# An antibody Fv against a Thiomonas PIN domain-containing protein

The target was a PIN domain-containing protein from an unclassified Thiomonas.

Target sequence (residues cited without a prefix): MSEGWVLDSNVVLDWLVFNDASMHEPAARLRAGHARWLICPAMRVELEDVVTRPAFARRGDFGAALRALFDTRAQLLADPTTDARLRCRDVDDQVFVDLALQHRAALLLTRDRALLELAPQAAARGLRIARPDALAPIR

Starting Fv (heavy chain H: and light chain L:, each numbered sequentially): VH: EVQLQQSGPELVKPGASVKISCKASGYTFTDDFMNWVKQSHGKNLEWIGLILPGFRYIRYNQKFKGKATLTVDKSSRTAYMELLSLTSEDSAVYYCARANTLMGAFDVWGAGTTVTVSS VL: DIQMTQTTSSLSASLGDRVTISCRASQDINENLHWYQQKPDGTVNLLIFYADYLESGVPSRFSGSGSGTDYSLTISNLEQEDIATYFCQQSYSFPLTFGGGTKLEIK

Predicted structure:
């Protein structure tokens, strides 16, 4: 049985664009099928937009790579309802918490302080909110 | 014509905080990463972190996490760095620098802001 | 973290000389290596990016070379204005890191 994971947009960029070491273990788990990466249309739209911006487009064509990653590694769910189960002080991050709670994800990976501030309340609801390097292997 | 104008020198007391600014002109502020670099007494340069003003992407050197906070004000085209809980080890010249690539060839540098923490 | 090493911290040369400044990375950085000049007044300029590309407006007497872990900046026909400290920097992975600098003096 694999648990559901939600990744905020910056963590996906760390994975796809920067090949950041903090994402090596999480990415390996997703690749092996030990966890399911949960996404929704709103999250996909944000990532597709951001990788076309000059800062990223000058590095490469990440649009195709992102589509391939969605097609092979992600489980697309409907956008979450607007039910306020846990309120994030940054409205732009609300979708990540909502998707995670509404689909009983085990883990929300983020570096965002606004999301990390919710970790105690999320833990009471069975959701771990953590930085990617909290899963980094000791090797 | 591409310019980064940094705020003036700061003389501050230990334990205080300071916020220095970097105003950009001559390019689209939201399109490029803004980086911050520390230089202690003419010694090694240390990368502090970066922020993308057009998207809330921020990365810190782990050494400066909890010491430095990076923010932007898009309407004034200004990047900020706040340094907390200052000690004499924080006395340095701090630069902002624009990256011409995603990973940081810094093609435009500010003139630097000298921070002096008096004991 | 990728450590960048410039073993020569200070270098003295004559006008018209050819000078080579070395930079070594602690691992392969796939030519993600940049060179900066810091003038005595503190002004910092990009000279070379991605190991061997010359930044616009930089004199052609500056050139870069190298691959893998070993990189060099060469200044031909040294001029008075080249008095500066030269830094290498890698952009292969976070955190971005700089070499310790090589101070160039003209005797």
């Amino acid at each position: 049985m694999s648990e559901g994971w939600v990744l905020d947009s910056n963590v996906v960029l760390d994975w796809l664009v920067f090949n950041d070491a903090s994402m090596h273990e999480p990415a390996a788990r997703l690749r092996a099928g030990h966890a399911r990466w949960l996404i929704c249309p709103a999250m996909r739209v944000e990532l597709e937009d951001v990788v076309t911006r000059p800062a990223f487009a000058r590095r490469g064509d990440f649009g195709a790579a992102l589509r391939a990653l969605f097609d092979t590694r992600a489980q697309l769910l409907a956008d979450p309802t607007t039910d306020a189960r846990l309120r994030c002080r940054d409205v732009d991050d609300q979708v990540f918490v909502d998707l995670a709670l509404q689909h009983r994800a085990a883990l929300l990976l983020t570096r965002d302080r606004a999301l990390l501030e919710l970790a105690p309340q999320a833990a009471a609801r069975g959701l771990r909110i953590a930085r990617p390097d909290a899963l980094a292997p000791i090797r | 014509e591409v310019q980064l104008q940094q705020s003036g020198p700061e003389l501050v007391k230990p334990g205080a905080s300071v916020k220095i600014s970097c105003k950009a002109s001559g390019y689209t502020f939201t399109d490029d990463f803004m980086n911050w670099v520390k230089q202690s007494h003419g010694k090694n340069l240390e990368w502090i972190g970066l922020i993308l003003p057009g998207f809330r992407y921020i990365r810190y050197n782990q050494k400066f996490k909890g010491k430095a906070t990076l923010t932007v004000d898009k309407s004034s085209r200004t990047a900020y760095m706040e340094l907390l809980s200052l000690t004499s080890e924080d006395s340095a010249v701090y630069y902002c620098a624009r990256a011409n690539t995603l990973m940081g060839a810094f093609d435009v540098w500010g003139a630097g802001t000298t921070v002096t923490v008096s004991s | 973290d990728i450590q960048m090493t410039q073993t020569t911290s200070s270098l003295s040369a004559s006008l018209g000389d050819r000078v080579t400044i070395s930079c070594r990375a602690s691992q392969d950085i796939n030519e993600n290596l940049h060179w900066y000049q810091q003038k005595p007044d503190g002004t910092v300029n990009l000279l070379i990016f991605y190991a061997d590309y010359l930044e616009s407006g930089v004199p052609s007497r500056f050139s870069g070379s190298g691959s893998g872990t070993d990189y060099s900046l060469t200044i031909s026909n040294l001029e008075q204005e080249d008095i500066a400290t030269y830094f290498c920097q890698q952009s292969y992975s976070f955190p971005l890191t700089f070499g310790g600098g090589t101070k160039l003096e003209i005797k």

All structures and binding changes described here were computed, not measured.

## CDR-H2 and CDR-L3

The first step put serine in place of H:Arg56 and lysine in place of H:Tyr57, both in CDR-H2. Incorporating them was predicted to reduce affinity sharply. The arginine had formed a salt bridge with Asp93, while the tyrosine had lain against Asn10, Leu13 and Phe18 and hydrogen-bonded to Asp14. The variant could not be placed reliably, perhaps because serine lacks the charge and lysine the ring. The starting design remained the incumbent.

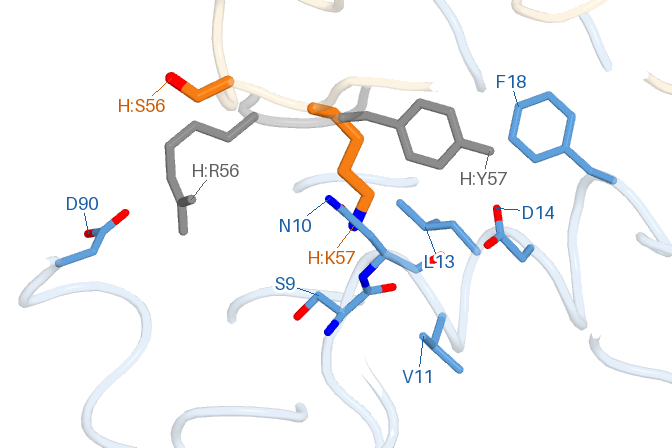
Serine at H:56 and lysine at H:57 overlaid on the earlier pose near Asn10, Leu13, Asp14 and Phe18, with old side chains gray, new ones orange and target residues blue. Each close-up shows one of several predicted models, with close polar atoms joined by dashes; the text goes by what most predictions agree on, which may be fewer bonds.

According to the prediction, arginine in place of H:Ile58 with tyrosine in place of L:Phe94 made the binder better at holding the target. The isoleucine had only grazed Asn10, the arginine found no lasting partner, and either ring at L:94 rested on Phe18. With contacts gained in CDR-H3 but lost in CDR-H1, the cause was unclear. Both mutations were carried forward.

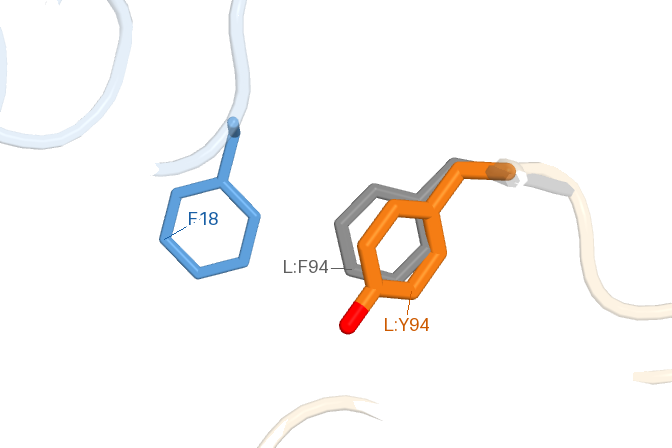
Tyrosine in place of L:Phe94 beside Phe18, with the old binder overlaid on the new pose.

## CDR-H2 and the loops around target Arg59

The third step combined tyrosine in place of H:Phe55, asparagine in place of H:Arg56, glutamine in place of H:Thr101 and glutamate in place of L:Asn32. The computed effect on binding was strongly negative. In the incumbent, H:Phe55 had covered Leu13 and Val50, H:Arg56 had paired with Asp90, and the other two had met target Arg59. No dependable pose emerged, and losing a cation beside target acids was only one possible cause.

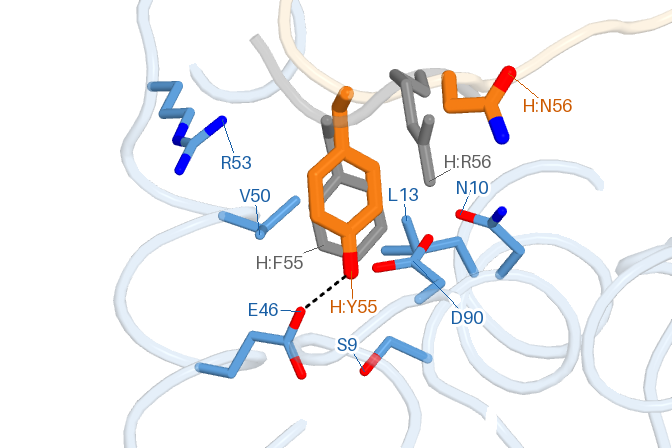
Tyrosine at H:55 and asparagine at H:56, with Leu13, Glu46, Val50 and Asp90.

Next came leucine in place of H:Gly54, phenylalanine in place of H:Tyr57, aspartate in place of H:Leu102 and leucine in place of L:Tyr50. The prediction listed this set as highly unfavorable. It removed the hydroxyls that had bonded to target Asp14 and Arg59, and put a charge where H:Leu102 had nestled among Val17, Phe18, Phe56 and Phe62. Burying a carboxylate there would probably be costly, although the variant's position was uncertain.

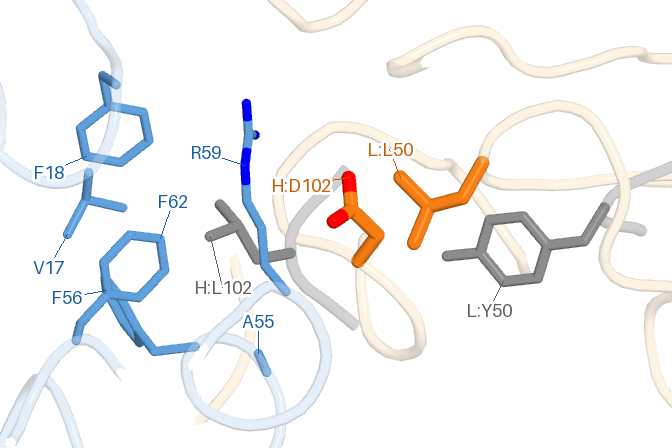
Aspartate at H:102 and leucine at L:50, with target Val17, Phe18, Phe56 and Arg59.

## CDR-H3 and the surface around Phe18

Swapped into the incumbent, valine in place of H:Leu102 and phenylalanine in place of L:Tyr94 boosted predicted binding. Valine no longer reached Phe62 but kept the other hydrophobic neighbors and the backbone hydrogen bond with Ala55. The restored L:Phe94 still met Phe18, and H:Arg56 exchanged Asp90 for Glu46. A smaller nonpolar side chain may have let the loops settle better, though neither mutation was tested alone. This design became the incumbent.

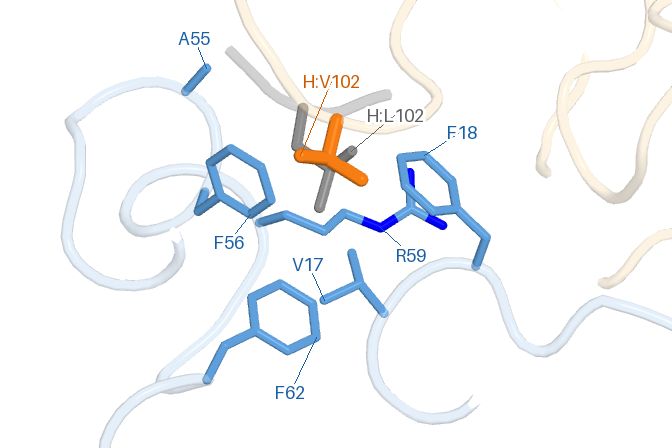
Valine in place of H:Leu102 among target Val17, Phe18, Ala55, Phe56, Arg59 and Phe62.

Incorporating glutamate in place of H:Thr101 and tyrosine in place of H:Met103 was expected to reduce affinity greatly. The threonine had rested against target Arg58 and Arg59, whereas the glutamate merely brushed the former and made no salt bridge. The tyrosine kept contact with Phe18, but the backbone hydrogen bond from H:103 to target Arg59 disappeared. A complementary charge nearby was apparently not enough, and the incumbent stood.

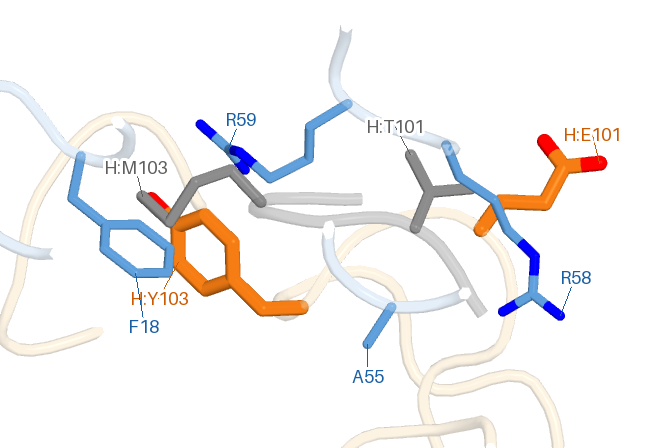
Glutamate at H:101 and tyrosine at H:103, with target Phe18, Ala55, Arg58 and Arg59.

The seventh step introduced leucine in place of H:Asp32, aspartate in place of both H:Gly104 and L:Tyr50, and arginine in place of L:Phe94. Its modelled effect on binding was strongly negative. Both new aspartates formed salt bridges with target Arg59, but the leucine gave up the one with target Arg58, and a charged side chain now lay against Phe18. The new ion pairs may not have repaid the cost of stripping water from these charges.

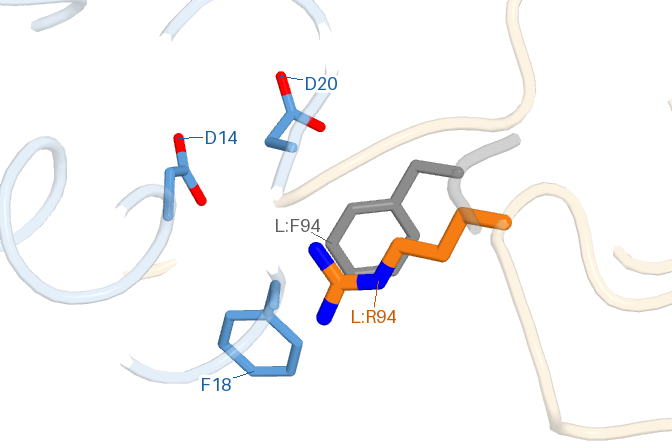
Arginine in place of L:Phe94, with Asp14, Phe18 and Asp20.

For tyrosine in place of H:Phe33 with leucine in place of L:Asn32, the predicted effect was highly unfavorable. H:Phe33, in CDR-H1, had fitted against Phe18, Ala55 and Phe56. The tyrosine held none of them steadily, suggesting that a hydroxyl suited this nonpolar patch poorly. Target Arg59 also lost its hydrogen bonds with L:Asn32 and L:Tyr50, so either mutation could have been responsible.

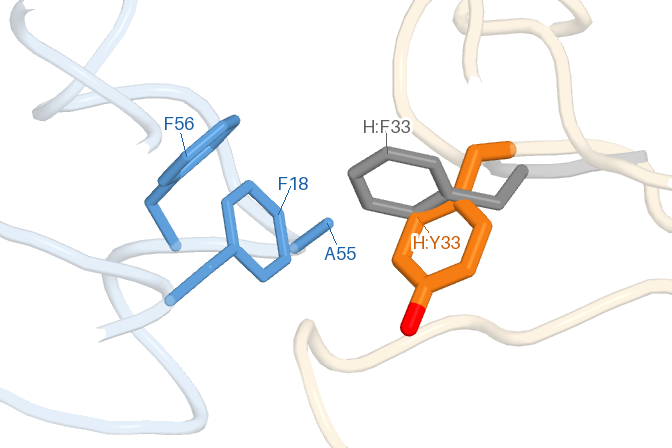
Tyrosine in place of H:Phe33, with Phe18, Ala55 and Phe56.

The ninth step put arginine in place of H:Asn100, glutamate in place of H:Thr101, tyrosine in place of H:Met103 and lysine in place of L:Tyr53. Swapped into the incumbent, they boosted computed binding, and all were kept. This time H:Glu101 formed a salt bridge with target Arg59, and H:Tyr103 added a hydrogen bond to the Phe18 backbone. H:Arg100 preserved the contacts with target Arg58 despite their like charges, while L:Lys53 had no stable partner. Since the glutamate and tyrosine had fared badly by themselves, one or both new cations made the difference, perhaps by altering loop position or charge balance.

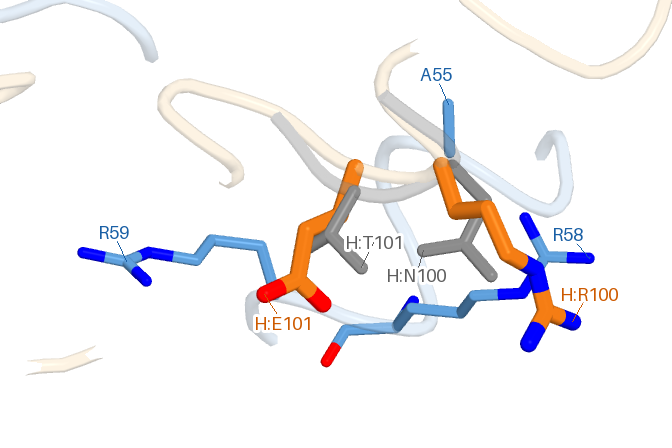
Arginine at H:100 and glutamate at H:101, with target Ala55, Arg58 and Arg59.

## CDR-H2 along Asn10, Leu13 and Asp14

The next step put histidine in place of H:Tyr57, glutamine in place of H:Arg59, arginine in place of H:Val102 and isoleucine in place of H:Tyr103. Incorporating them was predicted to lower affinity steeply. H:Arg59 had paired with Asp14 and Asp20, salt bridges that glutamine cannot form, and the other three had surrounded Phe18. Without a trustworthy pose, the lost ion pairs could not be separated from the disturbed hydrophobic cluster.

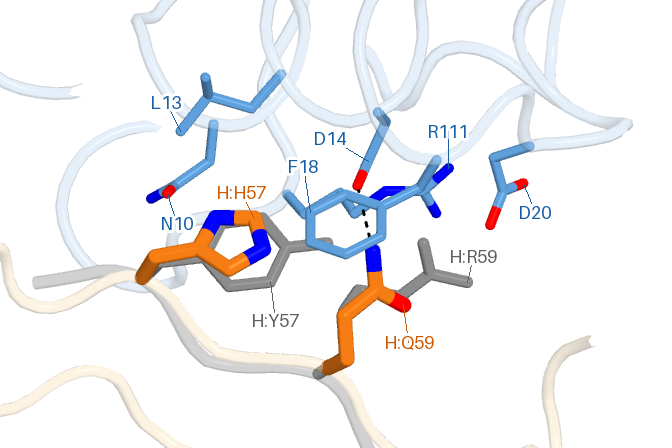
Histidine at H:57 and glutamine at H:59, with Asp14, Phe18, Asp20 and Arg111.

According to the prediction, tyrosine in place of H:Leu52 with lysine in place of H:Tyr57 made the binder worse at holding the target. H:Tyr52 stayed against Phe56 and gained a hydrogen bond to Arg53. H:Lys57 formed a salt bridge with Asp14 but left Leu13, and CDR-H1 lost contacts. The added polar bonds seemingly did not make up for these losses.

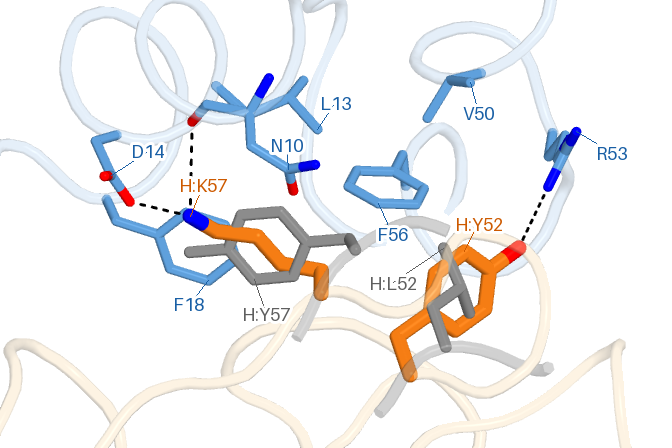
Tyrosine at H:52 and lysine at H:57, with Leu13, Asp14, Phe18, Arg53 and Phe56.

The twelfth step tried histidine in place of H:Arg56, leucine in place of H:Tyr57, glutamine in place of H:Val102 and glutamate in place of L:Asn32. The computed effect was strongly negative. H:Arg56 had bridged Glu46 and Asp93, which a shorter, mostly neutral histidine was unlikely to do. Leucine could not hydrogen-bond to Asp14, and glutamine brought polarity to a hydrophobic site. These remained inferences, as the complex could not be modelled with confidence.

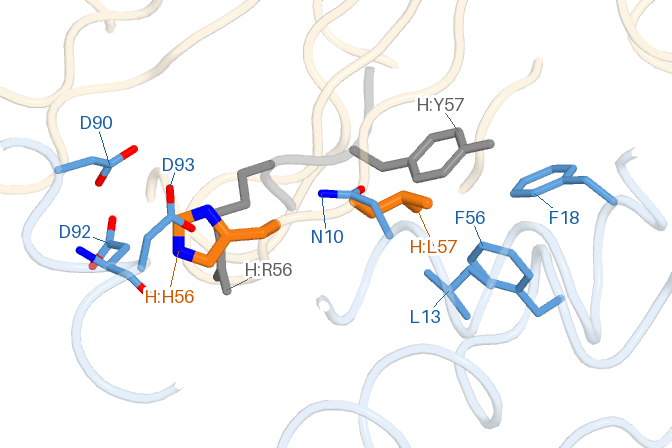
Histidine at H:56 and leucine at H:57, with Asn10, Leu13, Phe18, Asp92 and Asp93.

The prediction listed leucine in place of H:Phe55, with histidine in place of H:Tyr103, as unfavorable. The leucine retained Val50 and Arg53 but not Leu13 or Glu46, suggesting that the broader ring spanned this surface better. The histidine stayed on Phe18, with its hydrogen bond going to the Val17 backbone, while H:Phe33 slipped away from Phe18 and Phe56.

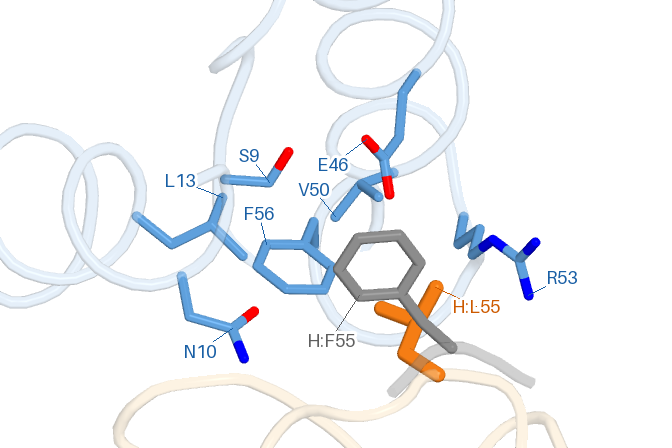
Leucine in place of H:Phe55, with Leu13, Glu46, Val50 and Arg53.

## Target Arg58 and Arg59

The fourteenth step put asparagine in place of H:Asp32, lysine in place of H:Glu101, arginine in place of H:Tyr103 and valine in place of L:Tyr50. Swapped into the incumbent, they severely impaired predicted binding. H:Arg103 preserved the contacts with Phe18, but the salt bridges to target Arg58 and Arg59 vanished, as did the hydrogen bond from L:50. Removing acids and adding cations probably spoiled the match to this basic patch.

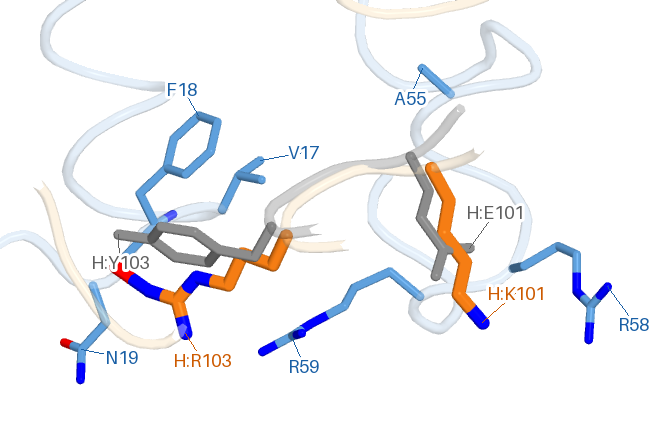
Lysine at H:101 and arginine at H:103, with target Phe18, Ala55, Arg58 and Arg59.

## The whole interface

The best design came from the ninth step and was predicted to bind far better than the start, with a confidently modelled interface. It carried H:Arg58, H:Arg100, H:Glu101, H:Val102, H:Tyr103 and L:Lys53.

Its sequence was: VH: EVQLQQSGPELVKPGASVKISCKASGYTFTDDFMNWVKQSHGKNLEWIGLILPGFRYRRYNQKFKGKATLTVDKSSRTAYMELLSLTSEDSAVYYCARAREVYGAFDVWGAGTTVTVSS VL: DIQMTQTTSSLSASLGDRVTISCRASQDINENLHWYQQKPDGTVNLLIFYADKLESGVPSRFSGSGSGTDYSLTISNLEQEDIATYFCQQSYSFPLTFGGGTKLEIK

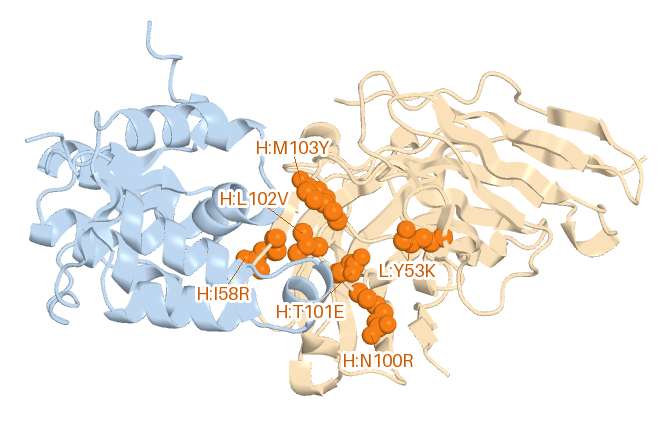
The final complex, with the target pale blue, the binder pale orange and side chains that differ from the start as orange spheres.

Because mutations always came in groups, the preferences at single positions were inferred. Over the target's hydrophobic surface of Leu13, Val17, Phe18, Val50 and Phe56, the predictions favored phenylalanines at H:33, H:55 and L:94, a compact nonpolar residue at H:102, and a tyrosine at H:57 that could also hydrogen-bond to Asp14.

Around that surface they favored complementary charges: arginine at H:56 for Glu46 and Asp93, arginine at H:59 for Asp14 and Asp20, and aspartate at H:32 for target Arg58. Target Arg59 was best served by neutral hydrogen-bonding partners at L:32 and L:50 and by glutamate at H:101, although that glutamate and H:Tyr103 were favored only alongside H:Arg100 and L:Lys53.

The predictions disfavored every set that replaced H:Phe55, H:Arg56 or H:Tyr57, put a polar or charged side chain at H:102, or gained salt bridges while giving up aromatic contacts.